How does a small helical protein hold on to a patch where greasy side chains lie among charged and polar ones? That is the problem posed by this site on retinoid-binding protein 7, from Theria. Nothing here was measured: structures and outcomes alike come from computational prediction.

The target's sequence: MPADLSGTWNLLSSDNFEGYMLALGIDFATRKIAKLLKPQKVIEQNGDSFTIQTCSSLRNYLVKFKVGEEFEEDNKGLDNRKCTSLVTWENDKLTCVQRGEKKNRGWSHWIEGDQLHLEMFCEGQVCKQTFQRA

The starting binder, 84 residues long: DKESKREKRAELRAIAAENQEDLRSLIRAKNNLIAILKELAGEDDPESKKRKKRIRSMIRELKREIKEAKRILASLKKKLYKFQ

Computed backbone of the complex, before any changes:
């Protein structure tokens, strides 16, 4: 029985977001602004279909996908790269591989206790974030 | 020696150029946030007030970063002057 990630989640902690953004080539000023944001994630899960919305004071981002089905992802407003992305379940972690110009790019979401965990990776950098239910 | 001194001076110039671009980026970002704040000037509901407060806090942080970037550039220019 796969984990249910649905909910409204507030950012609790973030580690090495700077390294991840540097790997993506995000400019200096954008990195400074991004570290000040406290995003809220709204995850809607219906079987294998997901909608993940990331809300902040400046922008809202939304991604929709079905587990096991490749989709074209346009990272407009982040690093502006297009990716062919695939999300699968790996050891109770919802894991995305984002294929494109950047090597080893992707993320994993999973639940431990009351917290949602997110790892974002690009090349040799890993950003680790935790979220608490709103 | 002459070769080492030329190499060090070139390195300092590259660092200064990078810092100058960072400063321009910070100023542009601050001005963009100020523009967003002006667009929200007539919005007085609680959500809009909270959003404006967060944007003002970001502007303050960018002003601190701009001041620091200017300080670093002044130090780099002083070092380059000594390597004439």

The target offers Phe28, Ala29, Lys32, Ile33 and Leu36 on helices, and Asp27, Leu37, Ser57 and Leu58 on loops. Two binder helices face them. Each step mutates the working design, the best so far, and is judged against it.

With Glu65→Met, which replaces a second-helix residue that lies against the target's Lys32 and forms a salt bridge with it, is predicted binding tightened or loosened? Seemingly neither. Methionine still rests on the lysine, so nonpolar contact may make up for the lost charge pair. Glu65 stays.

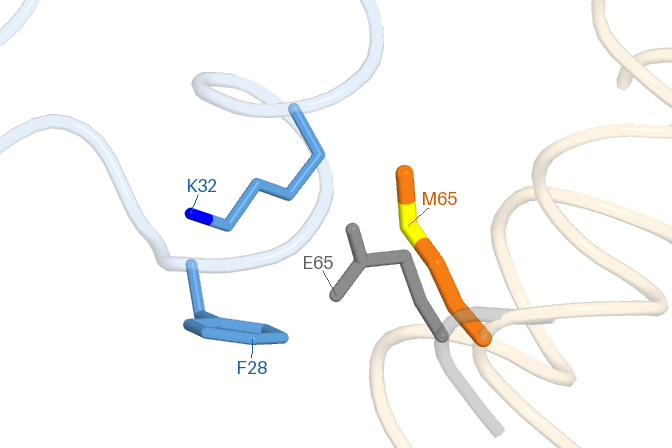
Glu65→Met beside the target's Phe28 and Lys32, with the old side chain gray, the new one orange and target residues blue. Here and below, any dashes link polar atoms that lie close in one sampled model; a bond that most other predictions lack is treated as absent in the text.

Weaker or stronger in the model: the binder with Asp22→Asn, where its first helix meets the target's Phe28? Stronger, and Asn22 is kept. The contact is the same, but a neutral amide is probably easier than a carboxylate to shield from water beside an aromatic ring.

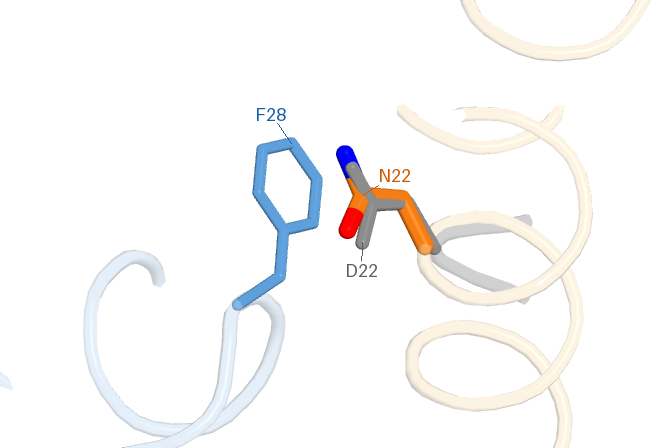
Asp22→Asn beside the target's Phe28.

Does the Asn22→Tyr + Arg54→Trp + Glu65→Asp variant, altering contacts with the target's Phe28, Ser57 and Lys32 respectively, retain less predicted affinity than the working design? Yes, it retains less and is dropped. Tyr22 and Asp65 keep their partners, Trp54 spreads over the target's Ile33, Leu37, Ser57 and Leu58, and other contacts appear. However, the binder's Leu26 leaves Phe28, and its Met58 leaves both loop leucines. The added bulk may displace packing that matters more.

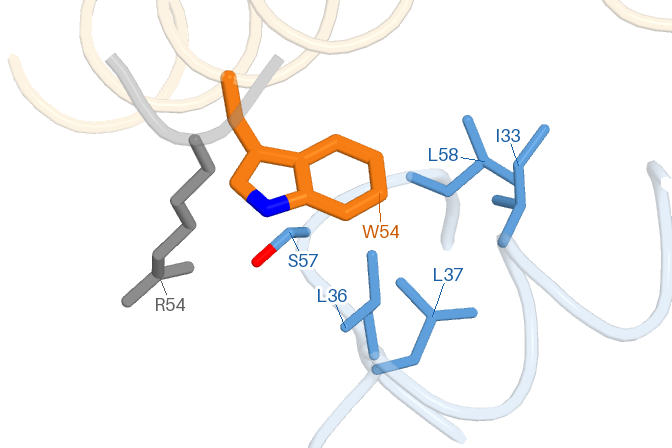
Arg54→Trp among the target's Ile33, Leu36, Leu37, Ser57 and Leu58.

With Ser25→Val, at a first-helix serine that hydrogen-bonds to the backbone of the target's Ala29, is modelled binding tightened or loosened? Greatly loosened, by the look of it, and the binder no longer has a reliable placement. Valine cannot make that hydrogen bond, and its branched shape may crowd the backbone. Ser25 stays.

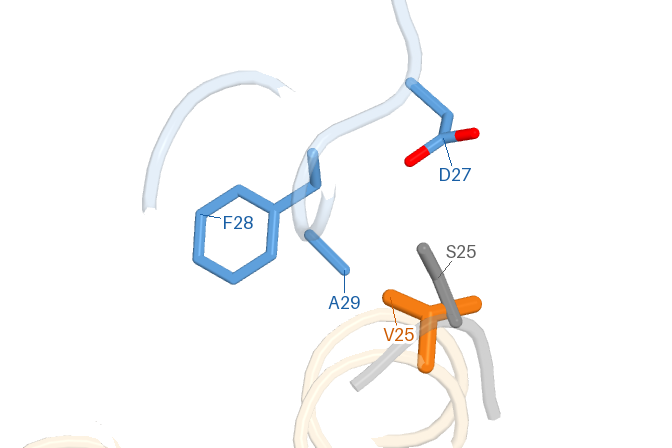
Ser25→Val near the target's Asp27, Phe28 and Ala29.

Weaker or stronger, as computed: the binder with Asn22→Gln + Ser25→Val + Leu26→Thr, at three residues that together cover the target's Phe28 and Ala29? Far weaker, with no dependable complex, so none is kept. Val25 had this effect alone, which leaves the other two mutations unjudged.

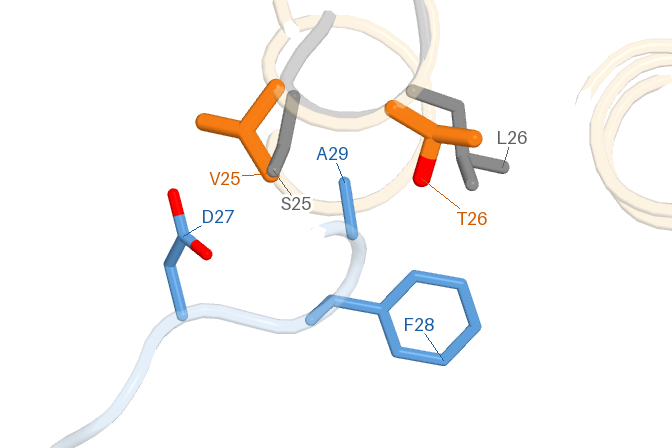
Ser25→Val + Leu26→Thr, overlaid on the earlier design's pose, near the target's Asp27, Phe28 and Ala29.

Does the Asn22→Asp + Ile55→Phe + Leu62→Ile variant, at residues touching the target's Phe28, Leu58 and Ile33 respectively, retain less predicted affinity? Yes, and it is set aside. All three keep their partners, though the binder's Met58 loses the target's Leu37. Restoring the less favored Asp22 probably contributes, and the two second-helix mutations may also disturb the fit.

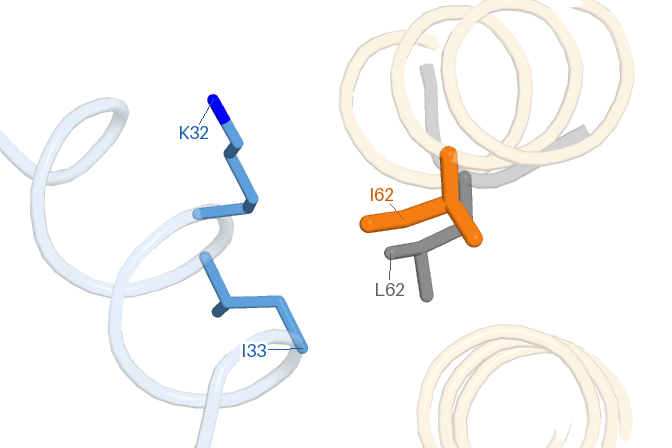
Leu62→Ile near the target's Lys32 and Ile33.

With Asn22→Leu + Leu33→Glu + Arg51→Asn, replacing residues that meet the target's Phe28, Leu58 and Ser57 backbone respectively, is predicted binding tightened or loosened? Sharply loosened, it appears. The model finds no convincing arrangement, and the trio is discarded. A carboxylate facing a leucine is a plausible cause, though the mutations cannot be separated.

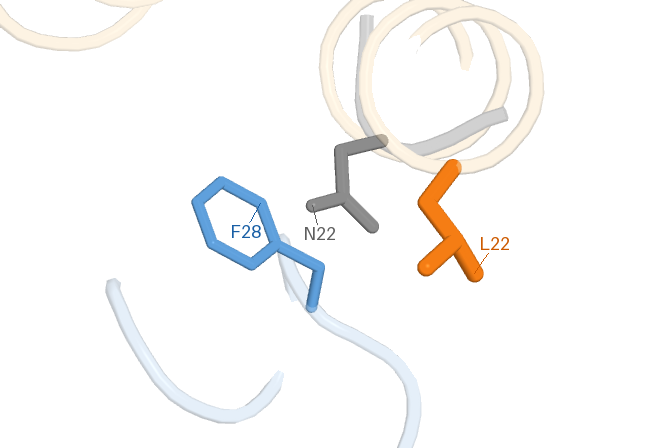
Asn22→Leu, overlaid on the earlier design's pose, beside the target's Phe28.

Weaker or stronger in prediction: the binder with Arg54→Met + Glu65→Leu, at second-helix residues that lean on the target's Ser57 and pair with its Lys32? Stronger, and both are carried forward. Met54 still touches Ser57, Leu65 lies along Lys32 without a salt bridge, and the binder's Met58 gains the target's Ile33. Uncharged side chains of moderate size may let this helix settle more closely, but neither earns the credit alone.

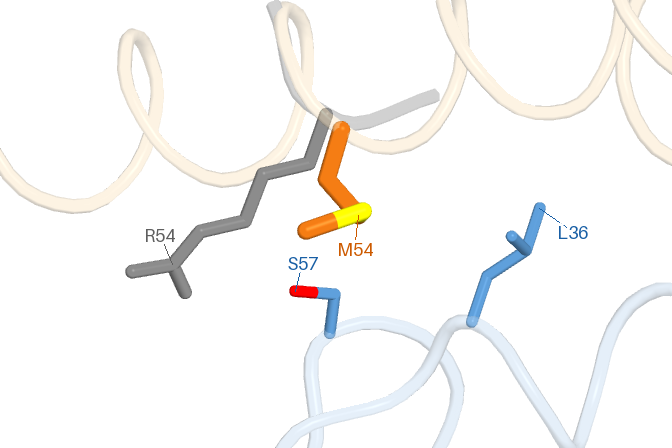
Arg54→Met near the target's Leu36 and Ser57.

Does the Asn22→His + Leu33→Phe + Ser57→Tyr variant retain less predicted affinity, given that Asn22 touches the target's Phe28, the binder's Leu33 only grazes the target's Ile33 and Leu58, and the binder's Ser57 has no lasting contact? No, it holds more and becomes the working design. His22 stays on Phe28, Phe33 sits firmly on both residues that leucine grazed, and Tyr57 brushes the target's Leu36. Met54 also reaches the target's Leu58. Fuller hydrophobic coverage seems to outweigh the loss of Arg51's backbone hydrogen bond.

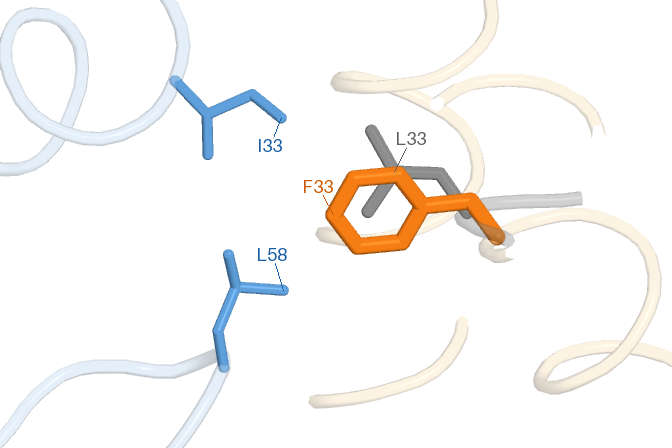
The binder's Leu33→Phe beside the target's Ile33 and Leu58.

With Ser25→Thr + Phe33→Leu + Leu62→Gln, where the serine now hydrogen-bonds to the target's Asp27 as well as Ala29, and the other two cover its Ile33, is computed binding tightened or loosened? Much loosened, to all appearances, with no trustworthy pose, so all three are dropped. Threonine keeps a hydroxyl but branches like valine, while the other mutations thin the nonpolar cover on Ile33. Either could be responsible.

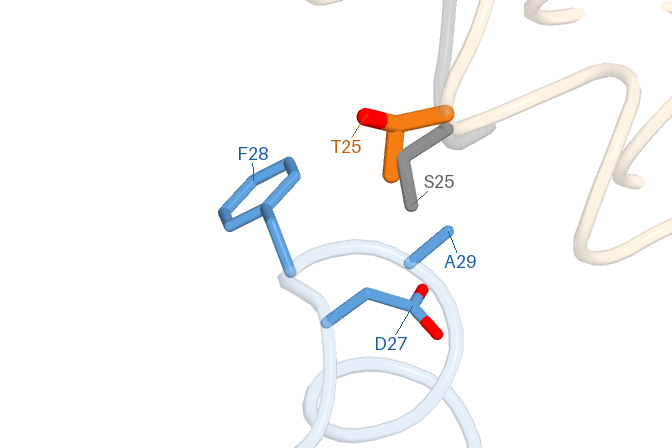
Ser25→Thr near the target's Asp27, Phe28 and Ala29.

Weaker or stronger in the model: the binder with His22→Asn + Arg51→Lys + Met58→Ile, where the histidine touches the target's Phe28, the arginine skims its Ser57 and Leu58, and the methionine spans its Ile33, Leu36, Leu37 and Leu58? Stronger, and all three are adopted. Asn22 and Lys51 behave much like their predecessors. Ile58 keeps only Ile33 and Leu58, while Met54 takes over Leu37 and Tyr57 settles on Leu36. A compact central residue may give its neighbors room, though it is not tested alone.

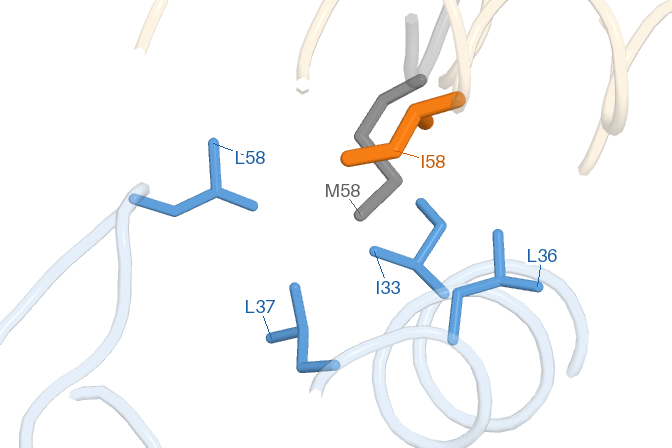
The binder's Met58→Ile among the target's Ile33, Leu36, Leu37 and Leu58.

Does the Glu11→Gln variant, at a first-helix position with no persistent target contact, retain less predicted affinity? No, it retains about the same. Glutamine does not engage the target either, which probably explains the indifference. Glu11 stays.

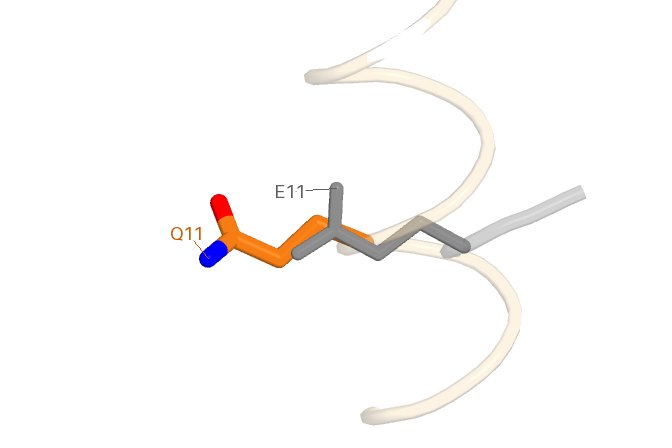
Glu11→Gln, with no target residue near enough to draw.

With Leu26→Asn + Phe33→Gln, where the leucine covers the target's Phe28 and Ala29 and the phenylalanine its Ile33 and Leu58, is predicted binding tightened or loosened? Severely loosened, by the look of it. No credible pose remains, and the pair is rejected. Polar amides are likely poor substitutes on these greasy surfaces.

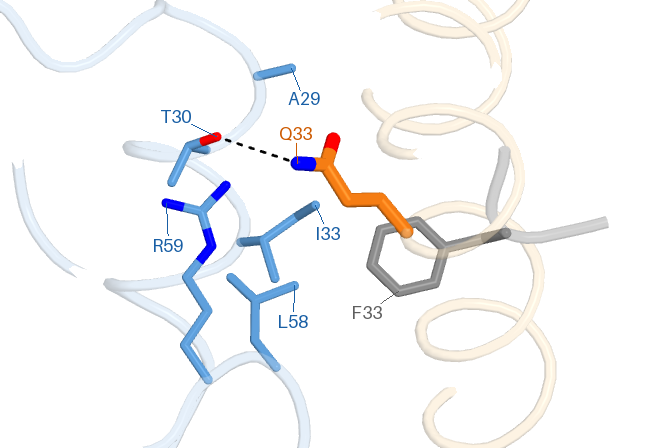
The binder's Phe33→Gln near the target's Ala29, Thr30, Ile33, Leu58 and Arg59.

Weaker or stronger, as modelled: the binder with Glu7→Leu + Gly42→Asp + Ile66→Val, at positions in the first helix, a loop and the second helix that have no regular target contact? Neither. The replacements also stay clear of the target, and they are not kept.

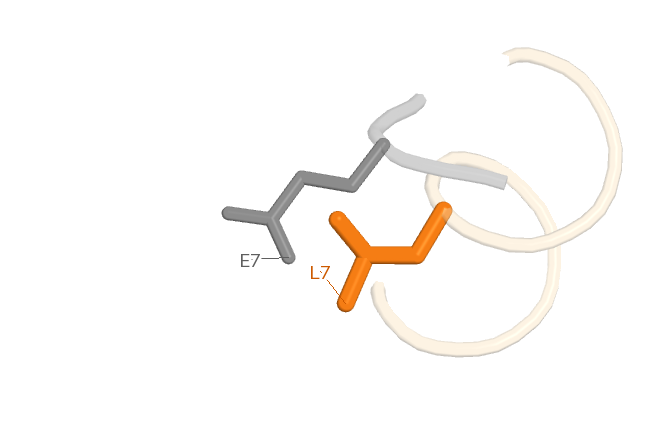
Glu7→Leu, with no target residue within drawing range.

Does the Ile58→Trp variant, changing the binder residue seated on the target's Ile33 and Leu58, retain less predicted affinity? Yes, far less, so isoleucine stays. Tryptophan reaches the target's Leu36, Leu37 and Leu58 but leaves Ile33. Met54 loses both loop leucines and Tyr57 loses Leu36, suggesting that the large ring pushes its neighbors out of place.

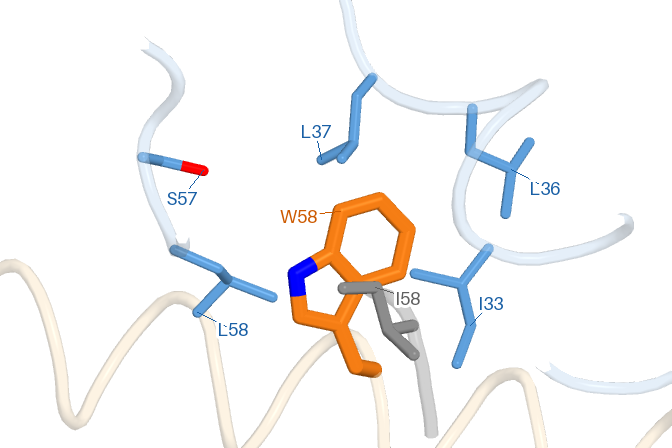
The binder's Ile58→Trp among the target's Ile33, Leu36, Leu37, Ser57 and Leu58.

With Asp1→Ser + Gln20→Lys + Arg64→Gly, at the binder's tip and in each helix, all without steady target contact, is predicted binding tightened or loosened? Seemingly neither, and the working design stands. The new residues gain no partners, and Met54 slips off the target's Leu37 at no evident cost.

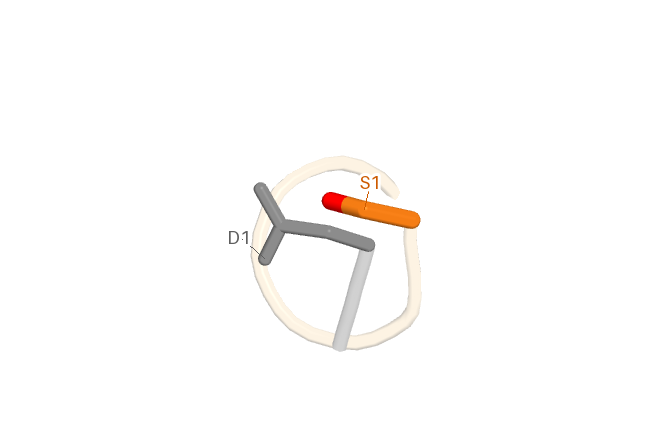
Asp1→Ser, with no target residue close enough to show.

Which design comes out best? The one from step 11, which differs from the start by Asp22→Asn + Leu33→Phe + Arg51→Lys + Arg54→Met + Ser57→Tyr + Met58→Ile + Glu65→Leu. It is predicted to bind far better than the starting binder, with a confidently modelled interface.

Its sequence: DKESKREKRAELRAIAAENQENLRSLIRAKNNFIAILKELAGEDDPESKKKKKMIRYIIRELKRLIKEAKRILASLKKKLYKFQ

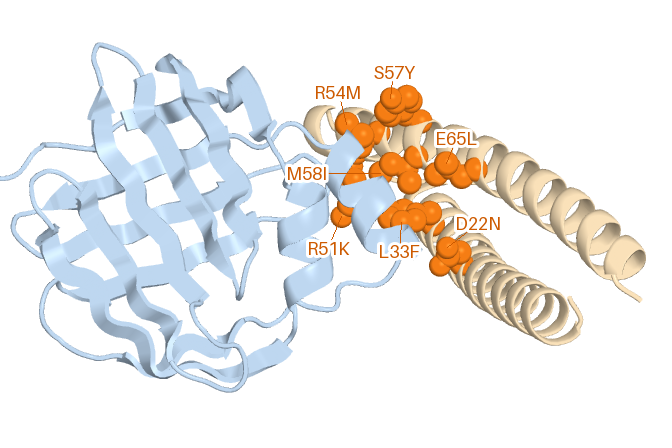
The final complex, with the target pale blue, the binder pale orange and side chains that differ from the start as orange spheres.

What does this target want from a binder? On the first helix, the predictions favor neutral Asn22 beside the target's Phe28, and a small Ser25 hydrogen-bonding to its Asp27 and Ala29 backbone. They also favor hydrophobic Leu26 over Phe28 and Ala29, and Phe33 over the target's Ile33 and Leu58.

On the second helix, they favor closely fitted, largely nonpolar packing. Compact Ile58 and Leu62 cover the target's Ile33, and flexible Met54 meets its Leu37, Ser57 and Leu58. Tyr57 and Glu61 lie on its Leu36, and Leu65 on its Lys32, where a salt bridge appears dispensable.

The clearest things to avoid in the binder are aspartate at 22, valine at 25 and tryptophan at 58. Polar residues at 26, 33 or 62 and tryptophan at 54 also look unfavorable, though they are tested only in combinations. The mutations tried away from the interface make little predicted difference.